# Refining a Minibinder Against SecB, One Substitution at a Time

The target is the preprotein translocase subunit SecB.

Target sequence: MELNKQILQTFVREAHVRDFESHSEEPTVMHRIDYEKSQEDPHLFEFKLTFMFGHFGTQVDGVIESTLLIQADSEIDILQEIKANEIMFALPLYAKASALVTKLSEDRGQFPIIVPIEIWLEQ

Starting binder sequence: SAEAEEAYRALKRILKADPLGRFSEEEVERLKEILRRLEADPDIDKNPDLKFAAQYIKFDLKQ

Predicted structure:
Amino acid sequence: MELNKQILQTFVREAHVRDFESHSEEPTVMHRIDYEKSQEDPHLFEFKLTFMFGHFGTQVDGVIESTLLIQADSEIDILQEIKANEIMFALPLYAKASALVTKLSEDRGQFPIIVPIEIWLEQ
Amino acid sequence: SAEAEEAYRALKRILKADPLGRFSEEEVERLKEILRRLEADPDIDKNPDLKFAAQYIKFDLKQ
């Protein structure tokens, strides 16, 4: 059985930048993804990533929201399939979060902070 | 403190285990208790990880 997913929109709902006081050589990351089926369309799913990232003197706090159209070839419990494959559905949100951290850090020091996708997966 | 460290680990467990939907009322109460224990540590500002965790809980609960 196959699921087809299409990202209809992704946007940054909230972003904050501040100084990060940690002395660690490693980034500090906390995040959570939640999702729910849209009440208006049973094939629309609303995903939300809430995250905080701190490294190299910069901390970024963010909320990213995405609307996905998820369709199946057959009668599949789409929510159960999302739960079984959470990383695959989360990757676009993580990529956006990485880009946001880079964008918001690029003028705060000598170089932009680059956040590999793996950082979000190692939580 | 040991209590604050335990609270930190409880938070990490919640974040790792909860993939679906909004936090339940029970999970929200657990997060509020974790936050209280983190902020009760008089040395929290000397531990960046604990300070970061407290900030995260406050940020996530607003969402």

Nothing described here was made or tested in a laboratory: the structures, contacts and binding effects are all computed predictions.

## 1. Asp49Ile/Gln63Met

The first variant changed two residues of the starting design, Asp49 in helix 3 and Gln63 at the end of the chain. The pair was favored by the calculation and became the working design. Asp49 had only grazed the target's Thr28, whereas Ile49 packed against it, plausibly because a greasy side chain suits that contact better than a charged one. Gln63 had packed on the target's Val63 and hydrogen-bonded through its own backbone to the target's Lys48; Met63 held no steady contact. Elsewhere, binder Leu20 gained packing on the target's Ile33 and Glu86. The substitutions were made together, so neither can claim the gain.

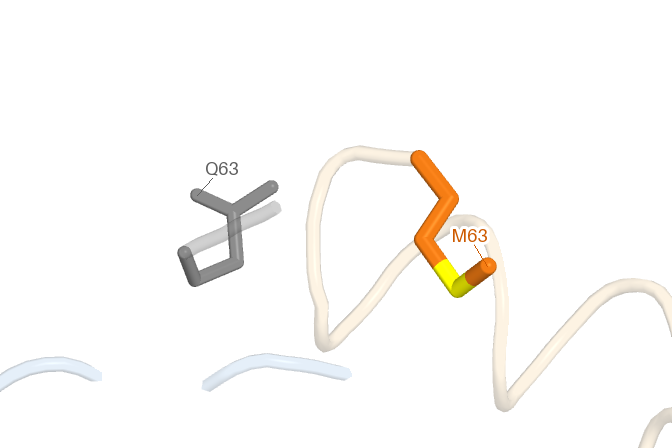
Gln63Met, with the old side chain in gray and the new one in orange; target residues are blue in these close-ups, but none lies close enough to be drawn here. Throughout, dashed lines are the polar contacts of just the one model drawn; the text follows the consensus of the predictions, so the two can differ.

## 2. Leu15Ile

This variant changed one residue in helix 1, and it was strongly disfavored by the calculation. The working design stayed as it was. Leu15 had packed on the target's Met30; Ile15 made only glancing contact with Met30 and His31, and binder Tyr56 lost its packing on the target's Phe51. Leucine and isoleucine are equally greasy and equal in size, so the difference probably lies in the shape of the side chain.

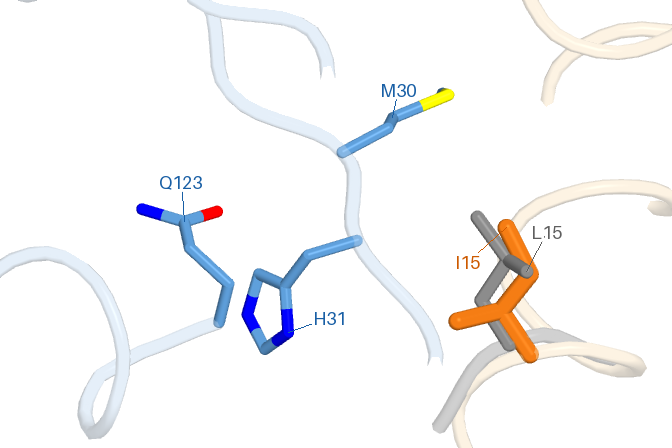
Leu15Ile, with target residues Met30, His31 and Gln123.

## 3. Asp60Glu

Here one acid replaced another in helix 3. The calculation neither favored nor disfavored the substitution, and the working design kept Asp60. Asp60 had formed a salt bridge with the target's Arg32 and packed on Thr50. Glu60 still packed on both, but without a lasting salt bridge. Binder Arg22 meanwhile gained a salt bridge with the target's Asp34. Both side chains carry the same negative charge, which may be why the exchange cost so little.

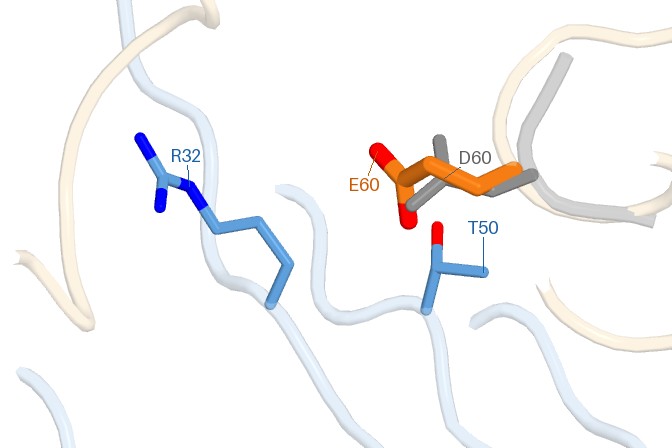
Asp60Glu, with target residues Arg32 and Thr50.

## 4. Phe23Glu/Phe52Asn

Two aromatic residues were replaced, one in a loop and one in helix 3. The variant was disfavored by a wide margin in the calculation, so neither substitution was kept. Phe23 had packed on the target's Arg32. Phe52 had reached much further, touching the target's Phe20, Thr28, Val29, Met30, Met52, Phe53 and Gln59. The model could not place the variant reliably, so its new contacts are unknown. Asparagine is smaller and polar, and probably a poor substitute in such greasy surroundings, but the pair does not show how much each substitution contributed.

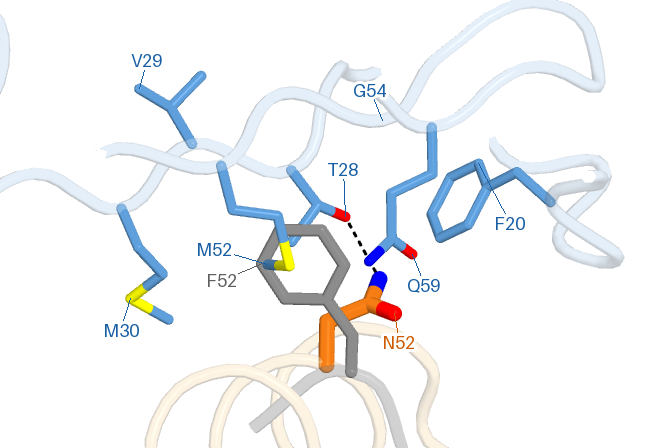
Phe52Asn, with target residues Phe20, Thr28, Val29, Met30, Met52, Gly54 and Gln59.

## 5. Pro19Trp/Phe52Leu

This variant put a large aromatic residue in the loop at 19 and a smaller greasy one at 52. The calculation strongly disfavored the combination, and the working design was unchanged. Pro19 had only brushed the target's Ile33 and Glu86, while Phe52 held its broad set of contacts. No trustworthy arrangement emerged for the variant. Leucine keeps the greasy character of phenylalanine but loses the aromatic ring, which may matter here; the bulk of Trp19 could equally be to blame.

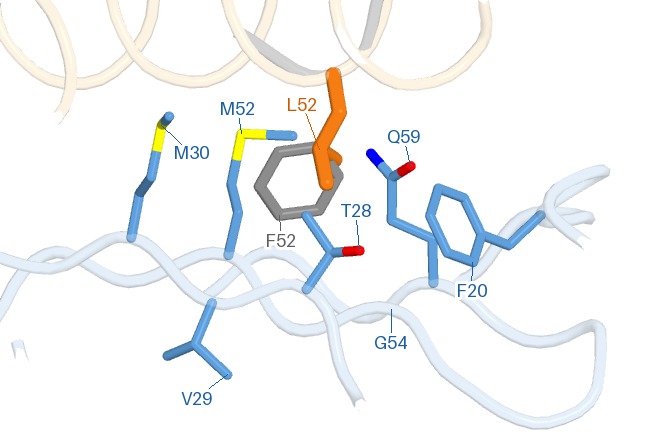
Phe52Leu, with target residues Phe20, Thr28, Val29, Met30, Met52, Gly54 and Gln59.

## 6. Ile49Asn/Phe52Tyr

Both substitutions fell in helix 3, and together they were heavily disfavored by the calculation. The working design kept Ile49 and Phe52. Ile49 had packed on the target's Thr28, which Asn49 merely grazed. Tyr52 still packed on the target's Phe20, Thr28 and Gln59, and its side chain hydrogen-bonded to the backbone of Glu21, but packing on Val29, Met30, Met52 and Phe53 was gone. Tyrosine is phenylalanine with an added hydroxyl, and that polar group may fit badly among greasy neighbors. Asn49 remains a possible contributor.

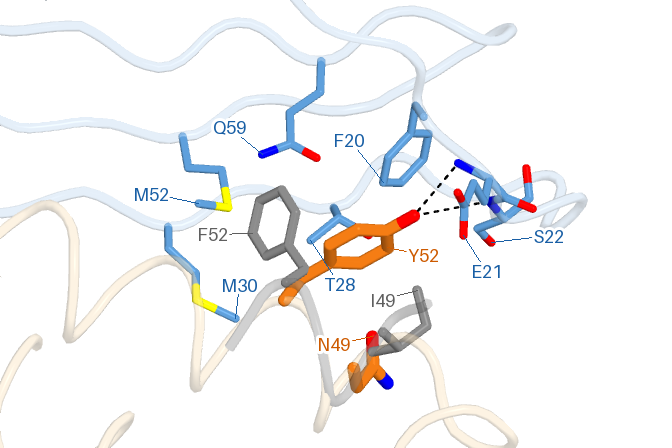
Ile49Asn and Phe52Tyr, with target residues Phe20, Glu21, Ser22, Thr28, Met30, Met52 and Gln59.

## 7. Tyr8Phe/Arg22Phe

One substitution removed a hydroxyl in helix 1; the other swapped a loop arginine for an aromatic ring. The variant was disfavored by the calculation, and by a large margin, so the working design carried on without it. Tyr8 had packed on the target's Met30, and Arg22 had lightly touched Arg32 and Asp34. The variant's own interface could not be modelled with confidence. Phe22 cannot offer a positive charge to the target's Asp34, a possible loss, but the two effects cannot be separated.

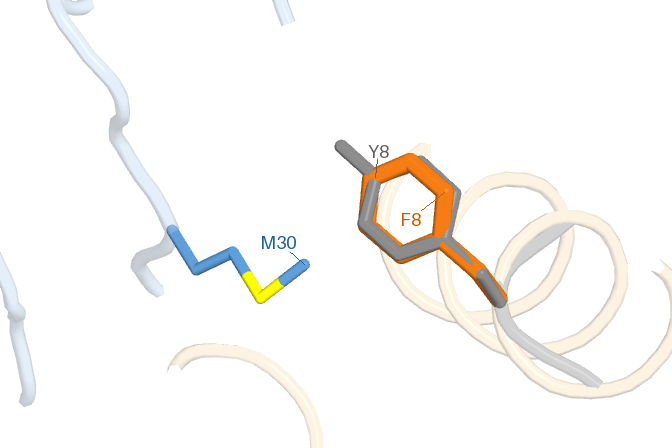
Tyr8Phe, with target residue Met30.

## 8. Gly21Met/Arg22Leu

Two neighboring loop residues were given greasy side chains. The calculation came out strongly against them, and both were dropped. Gly21 had made backbone hydrogen bonds to the target's Arg32 and Ile33, while Arg22 sat loosely near Arg32 and Asp34. No dependable pose was found for the variant. Glycine has no side chain, so methionine's added bulk may have disturbed this close backbone pairing, though losing the charge of Arg22 could also have contributed.

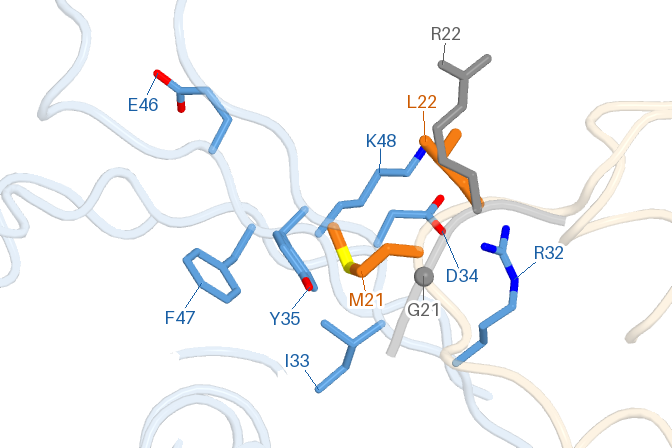
Gly21Met and Arg22Leu, with target residues Arg32, Ile33, Asp34, Tyr35, Glu46, Phe47 and Lys48.

## 9. Pro48Gln/Phe52His

This variant altered two helix 3 residues facing the target. It was firmly disfavored by the calculation, leaving the working design in place. Pro48 had packed on the target's Glu21 and Ser22, and Phe52 on its wide greasy patch. The predicted placement of the variant was too uncertain to read. Histidine is aromatic but more polar than phenylalanine, so a ring alone may not be enough at 52. The part played by Gln48 is unresolved.

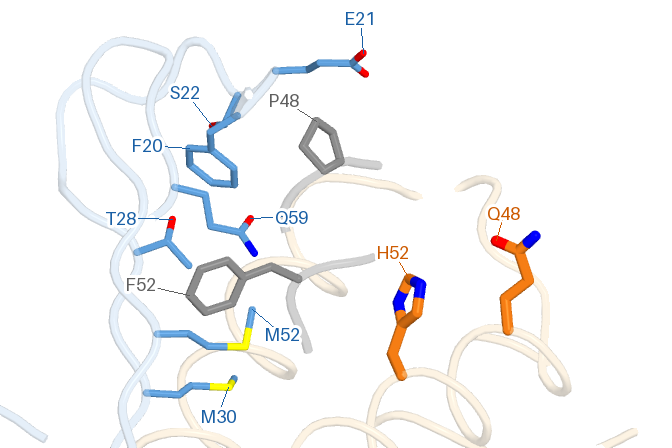
Pro48Gln and Phe52His, with target residues Phe20, Glu21, Ser22, Thr28, Met30, Met52 and Gln59.

## 10. Phe52Ser

Position 52 was changed alone this time, and the substitution was strongly disfavored by the calculation. Phe52 stayed in the working design. Its contacts ran from the target's Phe20 and Thr28 to Met52, Phe53 and Gln59; with Ser52, the model gave no reliable pose. Serine is small and polar, so it probably cannot fill the space or replace the greasy contact. With no second substitution to share the blame, this result ties a large predicted loss directly to position 52.

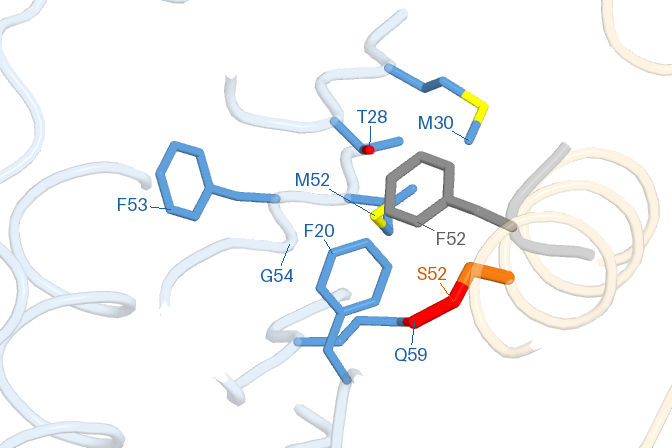
Phe52Ser, with target residues Phe20, Thr28, Met30, Met52, Phe53, Gly54 and Gln59.

## 11. Leu15Ser

Another single substitution returned to helix 1, and the calculation disfavored it just as heavily. The working design retained Leu15, which packed on the target's Met30. No confident arrangement was available for Ser15. A short, polar side chain offers little to a greasy methionine, which is the likely reason for the loss.

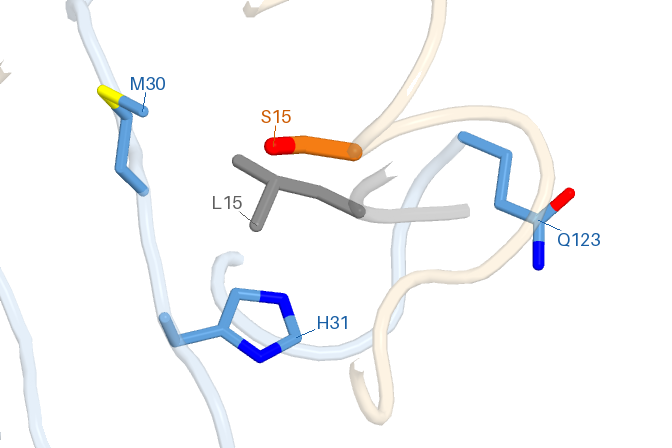
Leu15Ser, with target residues Met30, His31 and Gln123.

## 12. Tyr56Trp

One large aromatic residue replaced another in helix 3. Despite their similarity, the variant was strongly disfavored by the calculation, and Tyr56 was kept. Tyr56 had packed on the target's Met30, His31, Phe51 and Met52. Trp56 kept all four and added Arg32 and Thr50, while binder Asp60 lost its packing on Thr50. The contacts therefore do not explain the size of the penalty; more packing did not mean better predicted binding.

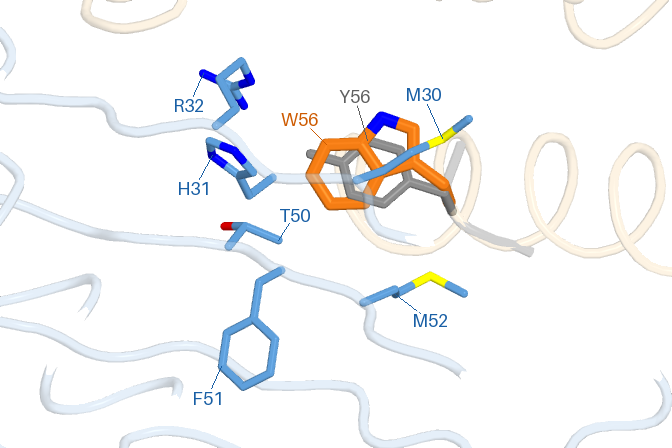
Tyr56Trp, with target residues Met30, His31, Arg32, Thr50, Phe51 and Met52.

## 13. Leu15Thr/Arg22His

This variant combined a helix 1 substitution with one in the loop. It too was disfavored by a large margin in the calculation, and the working design did not change. Leu15 had packed on the target's Met30, and Arg22 had made light contact with Arg32 and Asp34. The model settled on no convincing pose. Threonine is smaller and more polar than leucine, a likely handicap beside Met30, but His22 may have added to the loss.

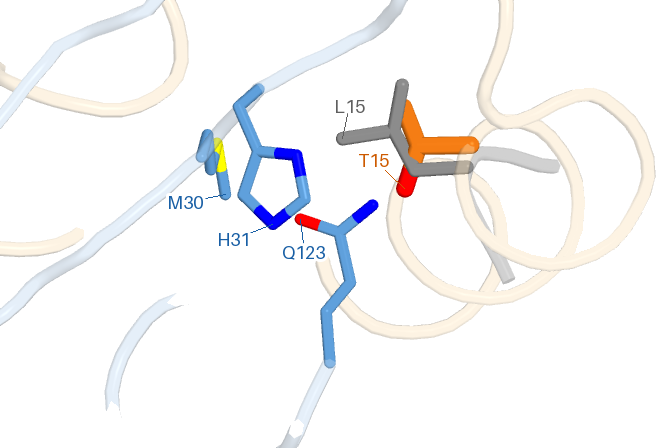
Leu15Thr, with target residues Met30, His31 and Gln123.

## 14. Ile14Leu

This substitution exchanged two greasy residues of equal size in helix 1. It was favored by the calculation, and Leu14 entered the working design. Neither Ile14 nor Leu14 held a steady contact with the target, so any benefit must be indirect. Nearby, binder Leu15 gained packing on the target's Gln123, and Arg22 on Arg32. The backbone pairing with the target's Ile33 passed from Gly21 to Leu20, while Phe23 lost its packing on Arg32. These shifts accompany the gain but do not prove its cause.

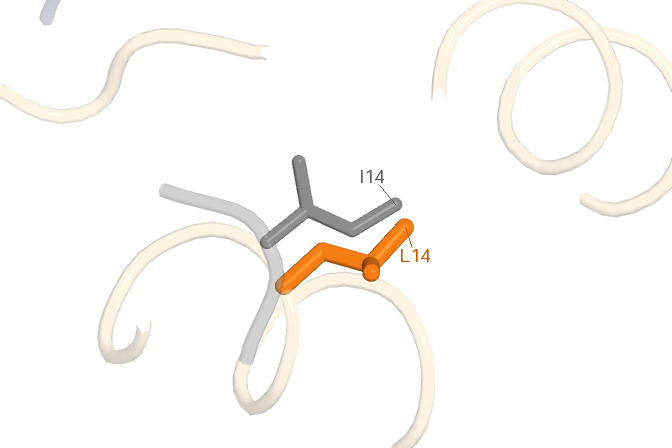
Ile14Leu, with no target residue close enough to be drawn.

## 15. Ile49Glu/Phe52Ile

Helix 3 received a charged residue at 49 and a smaller greasy one at 52. The variant was strongly disfavored by the calculation, so Ile49 and Phe52 remained. They had packed on the target's Thr28 and on the broad patch around Met30 and Met52, respectively. The variant's contacts could not be assigned with confidence. Isoleucine is greasy but lacks an aromatic ring, which may leave the patch poorly filled; Glu49 clouds the reading.

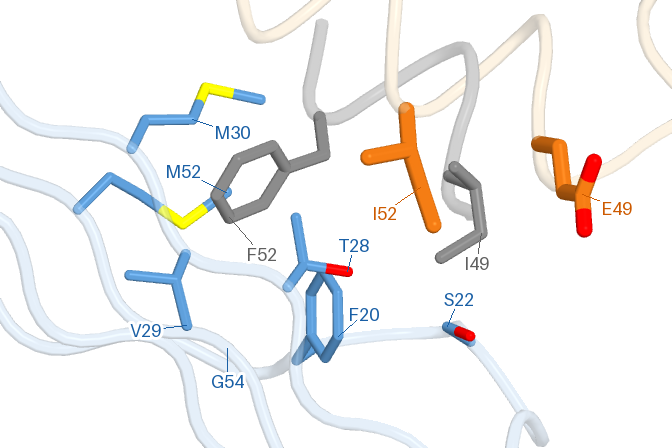
Ile49Glu and Phe52Ile, with target residues Phe20, Ser22, Thr28, Val29, Met30, Met52 and Gly54.

## 16. Leu20Ser/Ile49Asp

One substitution shortened a loop side chain, and the other restored the starting residue at 49. Together they were heavily disfavored by the calculation, and the working design stood. Leu20 had packed on the target's Ile33, Tyr35 and Glu86 and paired with Ile33 through its backbone; Ser20 only grazed Tyr35. Asp49 barely met Thr28. Small, polar Ser20 probably gave up useful greasy contact, but the shares of the two substitutions are not separable.

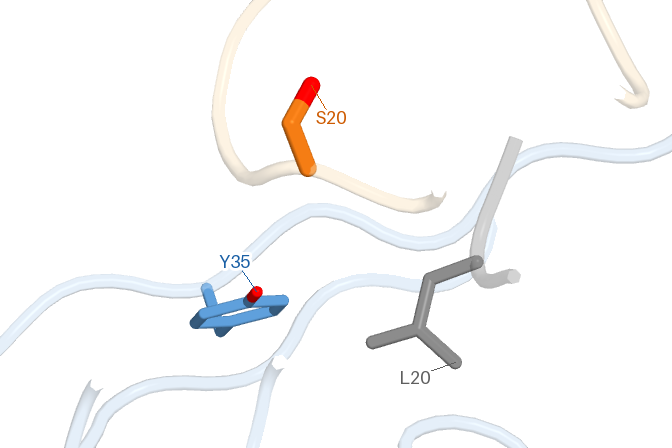
Leu20Ser, with target residue Tyr35.

## The final design

The best design overall was the one reached with Ile14Leu, which also carries Asp49Ile and Gln63Met. Against the starting design, it was favored by a large margin in the calculation.

Final binder sequence: SAEAEEAYRALKRLLKADPLGRFSEEEVERLKEILRRLEADPDIDKNPILKFAAQYIKFDLKM

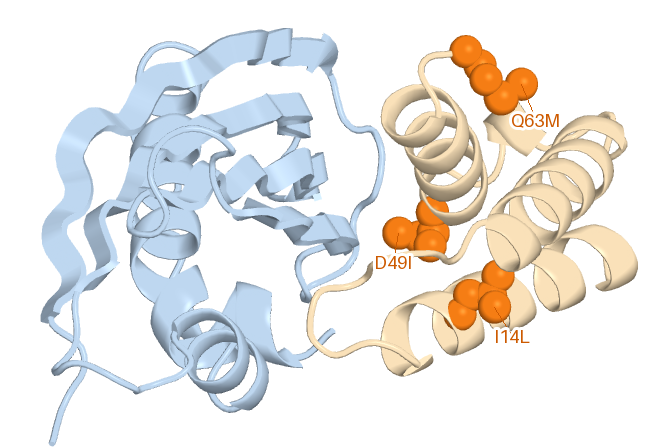
The whole final complex, with the target in pale blue, the binder in pale orange and the side chains that differ from the start shown as orange spheres.

## What this target wants from a binder

The predictions favor a greasy, well-fitted helical face against the target's Met30 and its neighbors. Binder position 52 is central: phenylalanine was preferred over every alternative tried, although only serine was tested there alone. Position 15 favors leucine; isoleucine and serine each failed on their own in the calculation. Position 56 favors tyrosine, whose side chain hydrogen-bonds to the backbone of the target's Arg32, over the larger tryptophan.

Around this core, an acid at 60 suits the target's Arg32, with aspartate and glutamate predicted to be about equal. Isoleucine at 49 and leucine at 20 look useful beside Thr28 and Ile33, but the evidence comes from paired substitutions. The same doubt applies to keeping Gly21 and Arg22 in the loop. Leucine at 14 is favored even without touching the target.

What the predictions advise against is small or polar side chains at 15 and 52, and the assumption that a similar residue, or one with more contacts, will do as well.